Fitting an antibody to ribosomal protein eL20

How can a binder grip a surface where charged side chains, hydrophobic side chains and exposed backbone lie side by side? The large ribosomal subunit protein eL20 of Methanococcus maripaludis poses this problem along its strands, where glutamates and lysines are interspersed with valines and isoleucines. Every structure and binding effect described here comes from computation, with no experiment behind it.

The target sequence is: MAKIVRIKGEIVGKDEPMVFTKEYNVLKENDALETMYSEIGSKHAVKRANIKVVEISEISVEEIQSPILKKTLEMN

The starting antibody Fv is: VH: QVQLVQSGAEVKKPGASVKVSCKAFGYNFLRYSIHWVRQAPGQGLEWVGWIFGLNGDSRYAQKFQGRVTMTRDTSISTAYMELSRLRSDDTAVYYCARTLPGEVMVLASWGQGTMVTVSS VL: DIQMTQSPSSVSASVGDRVTIACQASQYIDNELNWYQQRPGKAPQLLIYKASTLHSGVPSRFSGSGSGTDFTLTINSLQPEDFATYYCQQGLTYPLTFGGGTKLEIK

The predicted pose of the binder on its target:
Amino acid sequence: MAKIVRIKGEIVGKDEPMVFTKEYNVLKENDALETMYSEIGSKHAVKRANIKVVEISEISVEEIQSPILKKTLEMN
Amino acid sequence: QVQLVQSGAEVKKPGASVKVSCKAFGYNFLRYSIHWVRQAPGQGLEWVGWIFGLNGDSRYAQKFQGRVTMTRDTSISTAYMELSRLRSDDTAVYYCARTLPGEVMVLASWGQGTMVTVSS
Amino acid sequence: DIQMTQSPSSVSASVGDRVTIACQASQYIDNELNWYQQRPGKAPQLLIYKASTLHSGVPSRFSGSGSGTDFTLTINSLQPEDFATYYCQQGLTYPLTFGGGTKLEIK
Repeated sequence: MAKIVRIKGEIVGKDEPMVFTKEYNVLKENDALETMYSEIGSKHAVKRANIKVVEISEISVEEIQSPILKKTLEMN
Repeated sequence: QVQLVQSGAEVKKPGASVKVSCKAFGYNFLRYSIHWVRQAPGQGLEWVGWIFGLNGDSRYAQKFQGRVTMTRDTSISTAYMELSRLRSDDTAVYYCARTLPGEVMVLASWGQGTMVTVSS
Repeated sequence: DIQMTQSPSSVSASVGDRVTIACQASQYIDNELNWYQQRPGKAPQLLIYKASTLHSGVPSRFSGSGSGTDFTLTINSLQPEDFATYYCQQGLTYPLTFGGGTKLEIK
């Protein structure tokens, strides 16, 4: 069953510490992690070792903060 | 109910190492970070670092880089902080704390503290 | 590193008094300011986070205000259990940094 996973993390090695929150609709939590690593790594030109995870949670559709994810889900 | 239970007081000589444990109850240990904060006698609070339960990702205050190692054992929901090459100014109460859900820079639940005394 | 300065370092007050404690950050931290209470011999306890949000279970006589660099903790109608040391902490960036503390003593 699909779930909404929220990942909070930080990017290490930048001039200023850079924290992030990402939300993904996935079947497995690990899929959210792998997507996060790929997206953050590509966008910020950082290696996986410099992407630190701080918190993982499963959230309800009502708790989604990402407007794009909300629109994508069509709020079924 | 969140509860963090720390190991007992330690007395160490300069140059030794100490490993403090912090056992977590009442929440999913894999989901949250544990922070370590110390307090020298009669002094304020000093952040040491954090470790994430699931994968052991960690960050240390620069002051402790090279002397501190944070680990965890997910099978018993326990975080550890090891401080090496101890000196007298490392004498302090060491606290573990779990973040408030959704607020990764907010320390909501604290252990009872572990006194580490470094004396010759 | 963001330095946090608390004032006063100590204050004497009576049960029923209103007390304010100030905290100043060395740079802009938006509302990323947390307050902790530490009773003698005990671990700190979270009171307020994000400058003004009361943590669950904290009495309503505690309140926080401020943003940017200047923050205030207010305790209305002091109770005997409120005599403790109070710390502010910025949560904008690592390392987490704390104010030097304000000891609230019974007059």

Numbering is sequential along each chain, and antibody residues are marked heavy or light. At the start, heavy Ser33, Trp50, Phe52 and Asp57 line the target strand from Lys52 to Ile56, while heavy Arg31 and Arg59 form salt bridges with target Glu29 and Glu10, respectively. Each variant is made from, and compared with, the best so far, called the working design.

What happens if we change heavy Ser33 to Tyr and heavy Trp50 to Val? Predicted affinity is far lower, and no reliable bound arrangement emerges. In the working design, the serine hydrogen-bonds to the backbone of target Val54, and the tryptophan covers target Lys52 and Val54. Crowding at one position and a gap at the other could each be responsible.

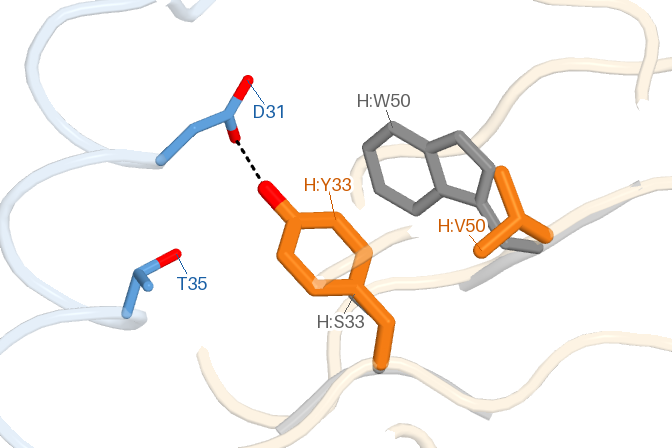
Heavy Trp50 to Val and Ser33 to Tyr, with the old binder overlaid on the new pose, show old side chains in gray, new ones in orange, and target Asp31 and Thr35 in blue. In every panel, a dashed line is a polar contact in that particular model; a bond that most other predictions lack is treated as absent in the text.

How about heavy Arg31 to Trp with heavy Arg59 to Asn? This variant also has far lower predicted affinity and cannot be placed with confidence. Both replacements remove a positive charge facing a target glutamate, so lost salt bridges are a plausible cause.

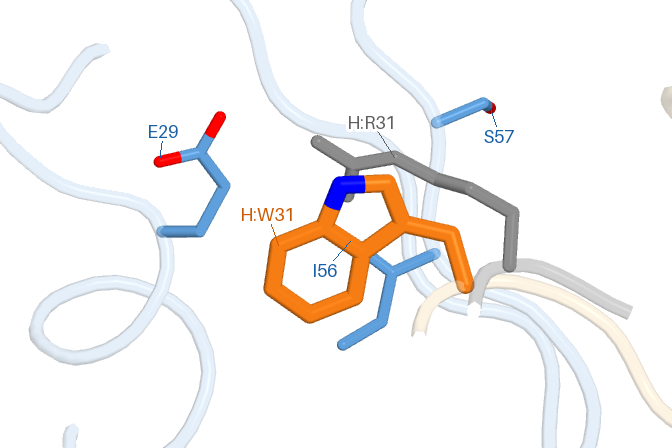
Heavy Arg31 to Trp is shown with target Glu29, Ile56 and Ser57.

What does heavy Phe52 to Met do alone? Predicted affinity is slightly higher, and this becomes the working design. In CDR-H2, methionine keeps the ring's contacts with target Val53, Val54 and Glu55 but gives up Ile56. A flexible hydrophobic chain may settle more easily against the strand, though the contacts show no obvious gain.

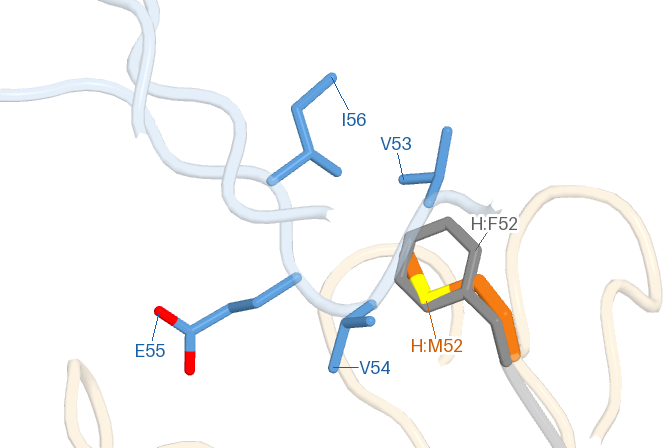
Heavy Phe52 to Met is shown with target Val53, Val54, Glu55 and Ile56.

What follows from heavy Trp50 to Met and heavy Asp57 to Met? The result is far lower predicted affinity, with no dependable pose. The variant gives up a broad ring against the target strand, along with an aspartate that lies against target Lys52 and hydrogen-bonds to the backbone of Val53. Methionine probably imitates at least one of these poorly.

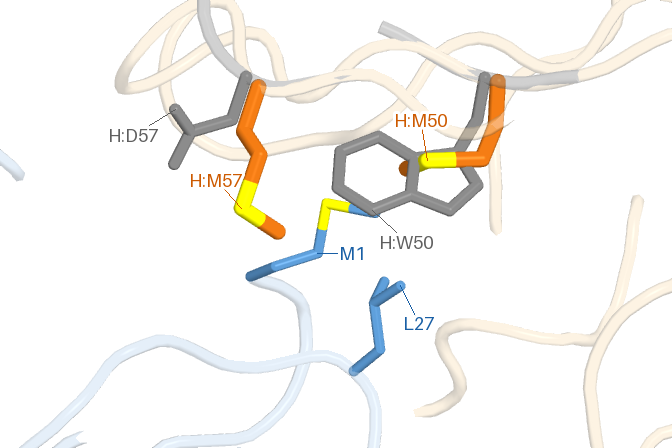
Heavy Trp50 to Met and Asp57 to Met are overlaid in the new pose, with target Met1 and Leu27.

Suppose we combine heavy Trp50 to Tyr, Ser58 to Thr and Gly102 to Ser with light Tyr94 to Phe? Predicted affinity is far lower. Before the change, the heavy Gly102 backbone bonds to target Glu55, light Tyr94 rests on Glu10, and heavy Ser58 only grazes Lys52. The replacements are chemically mild, but the new complex is too uncertain to show what goes amiss.

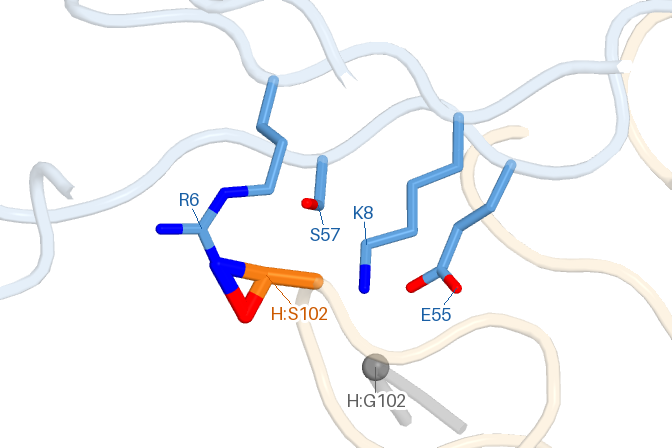
Heavy Gly102 to Ser appears with target Arg6, Lys8, Glu55 and Ser57.

Where do heavy Met52 to Phe, Glu103 to Leu and Met105 to Leu, plus light His55 to Gln, leave us? Predicted affinity is essentially unchanged, so the working design stays. Phenylalanine reaches target Ile56 again, while the other replaced residues have little or no target contact. New contacts elsewhere with target Val53, Lys8 and Pro17 bring no net benefit, and heavy Arg31 stops packing against Ile56.

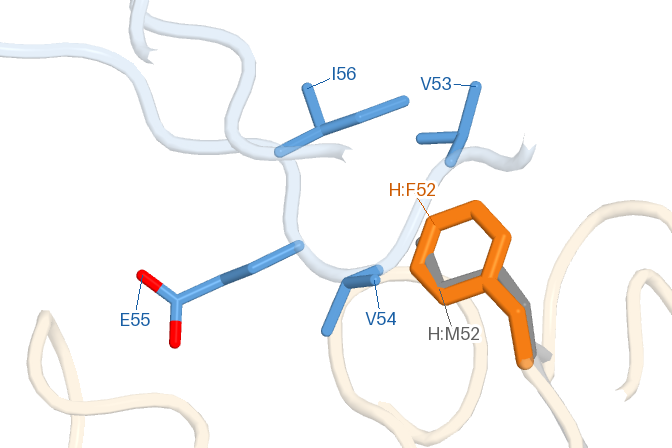
Heavy Met52 to Phe appears with target Val53, Val54, Glu55 and Ile56.

What would you expect from heavy Thr99 to Gly, Gly102 to Ser and Glu103 to Leu, with light Tyr94 to Phe? Predicted affinity is higher, and all four replacements are carried forward. In CDR-H3, heavy Ser102 hydrogen-bonds to target Arg6, and its backbone bonds to Lys8 as well as Glu55. Light Phe94 keeps the contact with target Glu10 and adds Val19 and Val54, hydrophobic neighbors that should suit a ring without a hydroxyl.

Packing also spreads elsewhere, with heavy Ser33, Trp50 and Arg59 meeting target Val54, Val53 and Val12, respectively. Heavy Gly99 and Leu103 make no lasting target contact, though they may alter the loop's shape. No single replacement can take the credit.

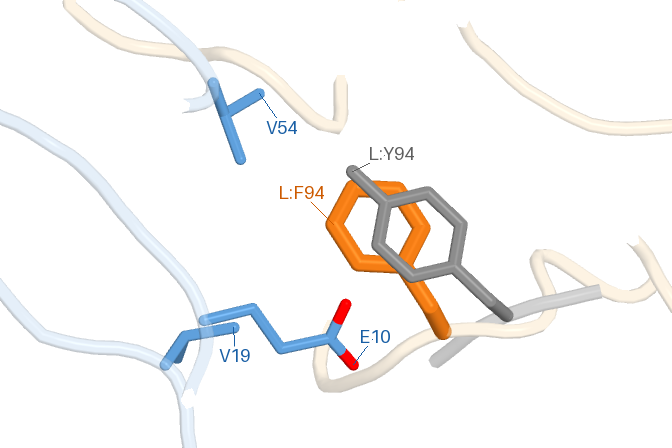
Light Tyr94 to Phe is shown with target Glu10, Val19 and Val54.

And if heavy Ser102 now goes to Leu? Predicted affinity is far lower, and the pose becomes uncertain. Serine sits among the charged target residues Arg6, Lys8 and Glu55. Leucine has no hydroxyl to offer them, and since glycine is also tolerated here, its bulk is a likely problem.

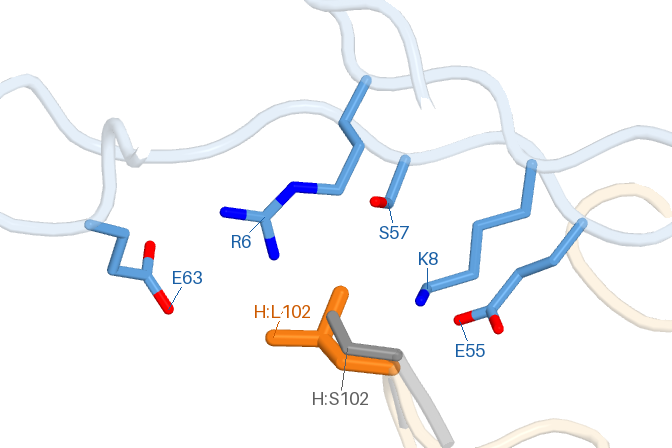
Heavy Ser102 to Leu is drawn with target Arg6, Lys8, Glu55, Ser57 and Glu63.

How does heavy Arg31 to Lys fare alongside heavy Arg59 to Trp? The pair gives far lower predicted affinity and no trustworthy complex. Lysine retains a positive charge, whereas tryptophan cannot replace the salt bridge to target Glu10. That makes heavy position 59 the stronger suspect, although this variant does not isolate it.

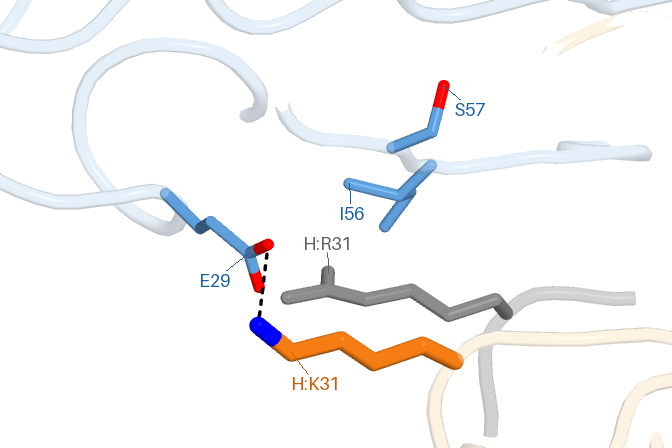
Heavy Arg31 to Lys is drawn with target Glu29, Ile56 and Ser57.

What about heavy Asn55 to Ile and heavy Asp57 to Ile? Predicted affinity comes out far lower, with no settled pose. The asparagine only brushes target Tyr37 and Val53, but the aspartate bonds to the Val53 backbone, which an isoleucine side chain cannot do. Together with the earlier methionine replacement, this suggests a need for polarity at heavy position 57.

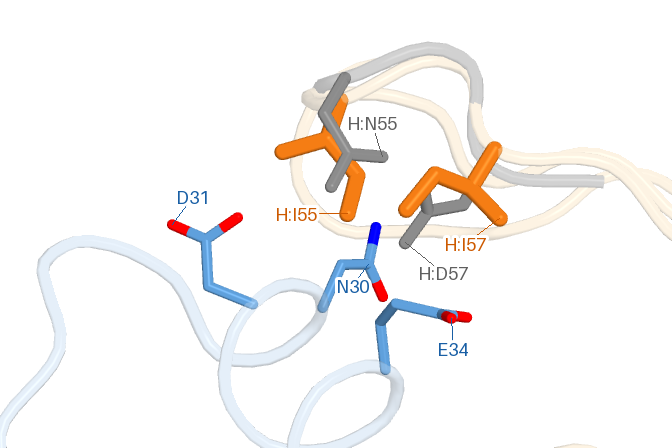
Heavy Asp57 to Ile and Asn55 to Ile are overlaid in the new pose, with target Asn30, Asp31 and Glu34.

What comes of heavy Tyr32 to His and Ser58 to Thr, with light Asp30 to Asn and Thr93 to Ser? Predicted affinity is lower. Histidine keeps tyrosine's contact with target Glu55 and even adds a hydrogen bond, while the other replaced residues are peripheral. However, heavy Arg31, Trp50 and Arg59 lose their packing against target Ile56, Val53 and Val12, respectively, which may outweigh the new bond.

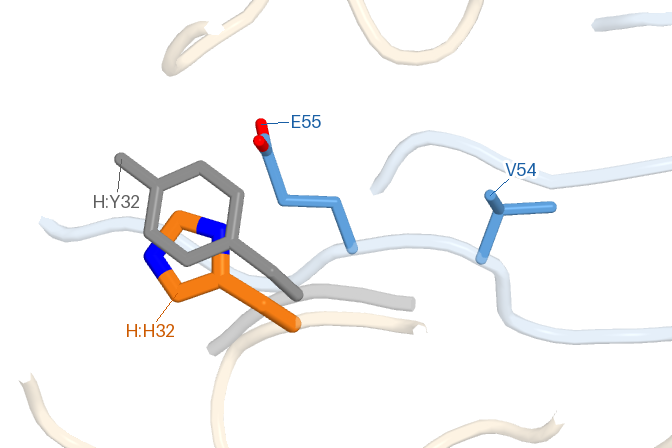
Heavy Tyr32 to His appears with target Val54 and Glu55.

What if heavy Tyr32 to His is paired with heavy Trp50 to Val? Now predicted affinity is far lower, and the antibody has no convincing placement. Tryptophan spans target Lys52, Val53 and Val54, a stretch that valine is probably too short to cover. Every variant so far without a ring here fares badly, though each carries another replacement too.

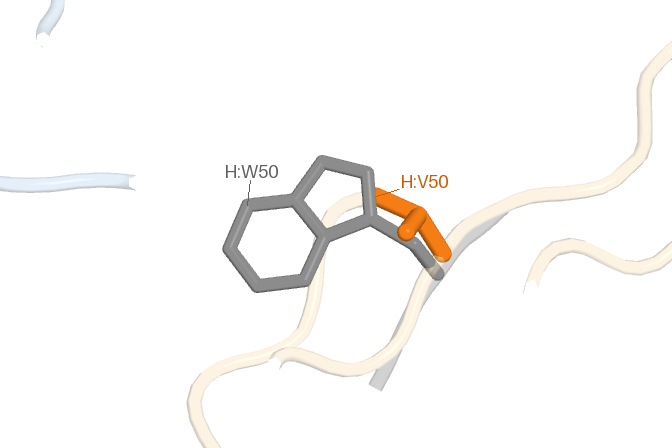
Heavy Trp50 to Val is overlaid in the new pose, with no target residue near enough to draw.

How do heavy Trp50 to Tyr and heavy Ser58 to Thr behave as a pair? They give slightly higher predicted affinity and enter the working design. Tyrosine gives up target Lys52 and Val53, keeps Val54, and both touches and hydrogen-bonds to Glu10, a natural partner for its hydroxyl. Threonine, like serine, only skims target Lys52, while heavy Leu54 gains contact with Ile56.

Both replacements appeared earlier with heavy Ser102 and light Phe94, in a variant of far lower predicted affinity. This design differs from that one only by heavy Gly99 and Leu103, so residues with little target contact can apparently decide whether the others fit.

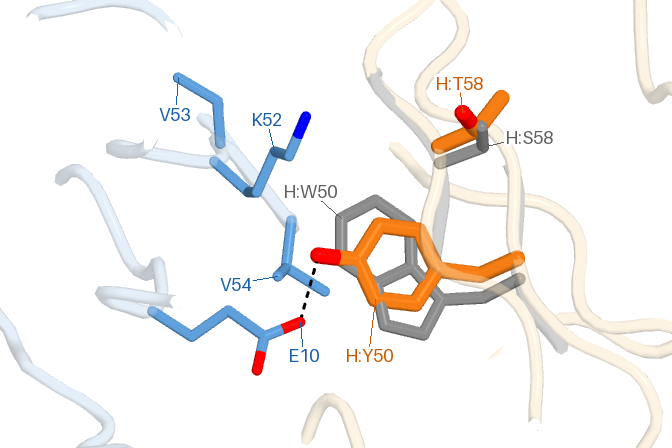
Heavy Trp50 to Tyr and Ser58 to Thr are shown with target Glu10, Lys52, Val53 and Val54.

What is the effect of heavy Tyr50 to Trp, Met52 to Leu and Ser102 to Gly, with light Phe94 to Tyr? Predicted affinity is far lower, with no reliable structure to inspect. Three replacements restore starting residues, removing the hydroxyls that face target Glu10 and Arg6 and returning one near Val19. Branched leucine may also fit poorly where methionine now runs from target Val53 to Ile56, but these effects cannot be separated.

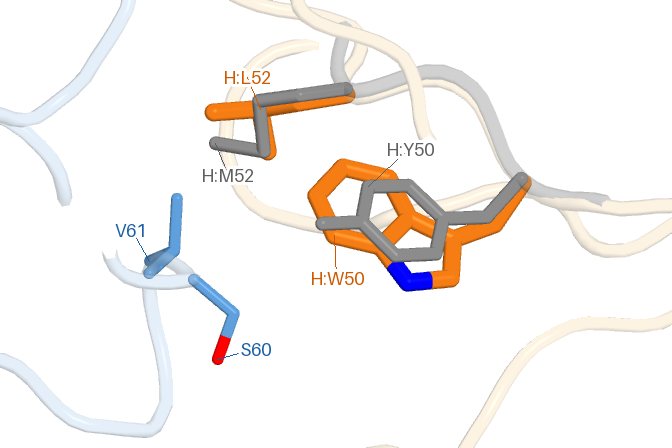
Heavy Met52 to Leu and Tyr50 to Trp are overlaid in the new pose, with target Ser60 and Val61.

What does heavy Arg31 to Lys do by itself? Predicted affinity is slightly lower. The backbone hydrogen bond to target Ile56 survives, but the salt bridge to Glu29 disappears, and neither this residue nor heavy Leu54 still packs against Ile56. Arginine's reach and broad tip seem to matter beyond its charge. The small penalty also points toward heavy Trp59 as the larger problem in the earlier pair.

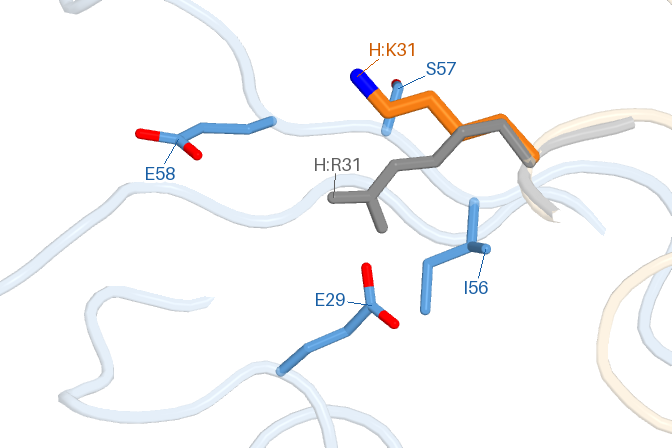
Heavy Arg31 to Lys is shown with target Glu29, Ile56, Ser57 and Glu58.

Suppose the heavy chain takes Arg31 to Phe, Tyr32 to Phe, Arg59 to Tyr and Val104 to Asp? Far lower predicted affinity follows, and the pose is unresolved. Aromatic rings cannot form the arginines' salt bridges. Aspartate also puts a charge where valine nestles against target Lys8, Val54 and Glu55, possibly adding to the cost.

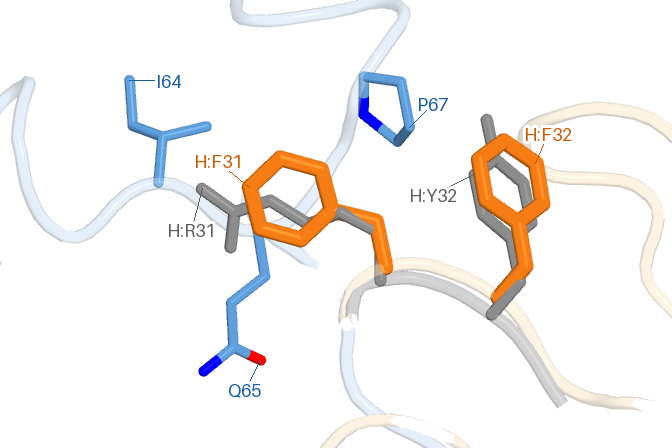
Heavy Arg31 to Phe and Tyr32 to Phe are overlaid in the new pose, with target Ile64, Gln65 and Pro67.

What happens with heavy Met52 to Asp, Asn55 to Asp, Asp57 to Ser and Val104 to Ala? Predicted affinity is far lower, again without a credible pose. The replacements shrink or charge the hydrophobic side chains beside target Val54 and Glu55. They also alter the residues that hydrogen-bond to target Tyr37 and the Val53 backbone, so several causes are plausible.

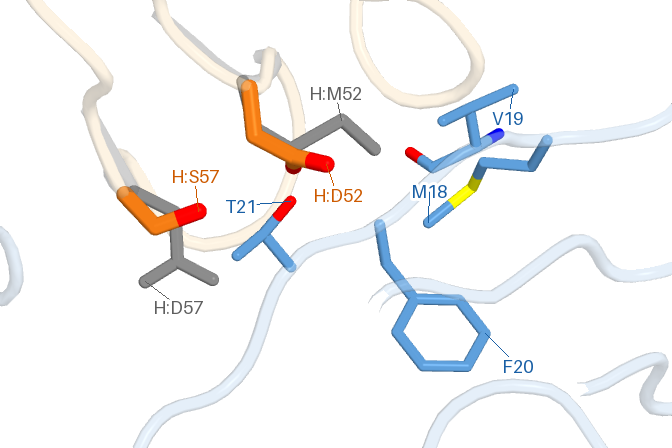
Heavy Met52 to Asp and Asp57 to Ser are overlaid in the new pose, with target Met18, Val19, Phe20 and Thr21.

The best design overall carries heavy Trp50 to Tyr, Phe52 to Met, Ser58 to Thr, Thr99 to Gly, Gly102 to Ser and Glu103 to Leu, plus light Tyr94 to Phe. Its predicted affinity is far higher than that of the starting antibody, and its interface is modelled with confidence.

Its sequence is: VH: QVQLVQSGAEVKKPGASVKVSCKAFGYNFLRYSIHWVRQAPGQGLEWVGYIMGLNGDTRYAQKFQGRVTMTRDTSISTAYMELSRLRSDDTAVYYCARGLPSLVMVLASWGQGTMVTVSS VL: DIQMTQSPSSVSASVGDRVTIACQASQYIDNELNWYQQRPGKAPQLLIYKASTLHSGVPSRFSGSGSGTDFTLTINSLQPEDFATYYCQQGLTFPLTFGGGTKLEIK

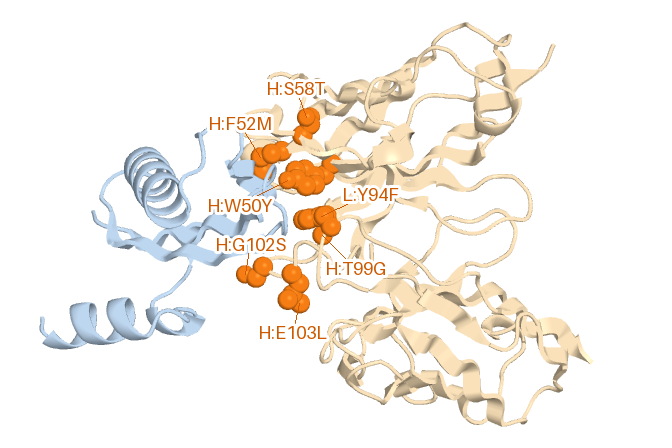
The whole final complex shows the target in pale blue and the binder in pale orange, with side chains that differ from the start as orange spheres.

So what does this target want? The predictions favor hydrophobic cover around target Val54, supplied by rings at heavy 50 and light 94, methionine at heavy 52 and valine at heavy 104, with heavy Tyr32 resting on target Glu55. They favor hydrogen bonds to the target strand's backbone, made by heavy Ser33, heavy Asp57 and the backbone of heavy Arg31. Around this core, they favor arginines at heavy 31 and 59 facing target Glu29 and Glu10, a tyrosine hydroxyl at heavy 50 for Glu10, and a small polar residue at heavy 102 near target Arg6 and Lys8.

The predictions argue against leucine's bulk at heavy 102 and, more mildly, lysine at heavy 31. On the weaker evidence of combined replacements, they also argue against removing the salt bridges, losing the ring at heavy 50, making heavy 57 hydrophobic, or putting acids at heavy 52 or 104. The favored contacts appear to depend on the rest of CDR-H3, so heavy Gly99 and Leu103 are best kept with them.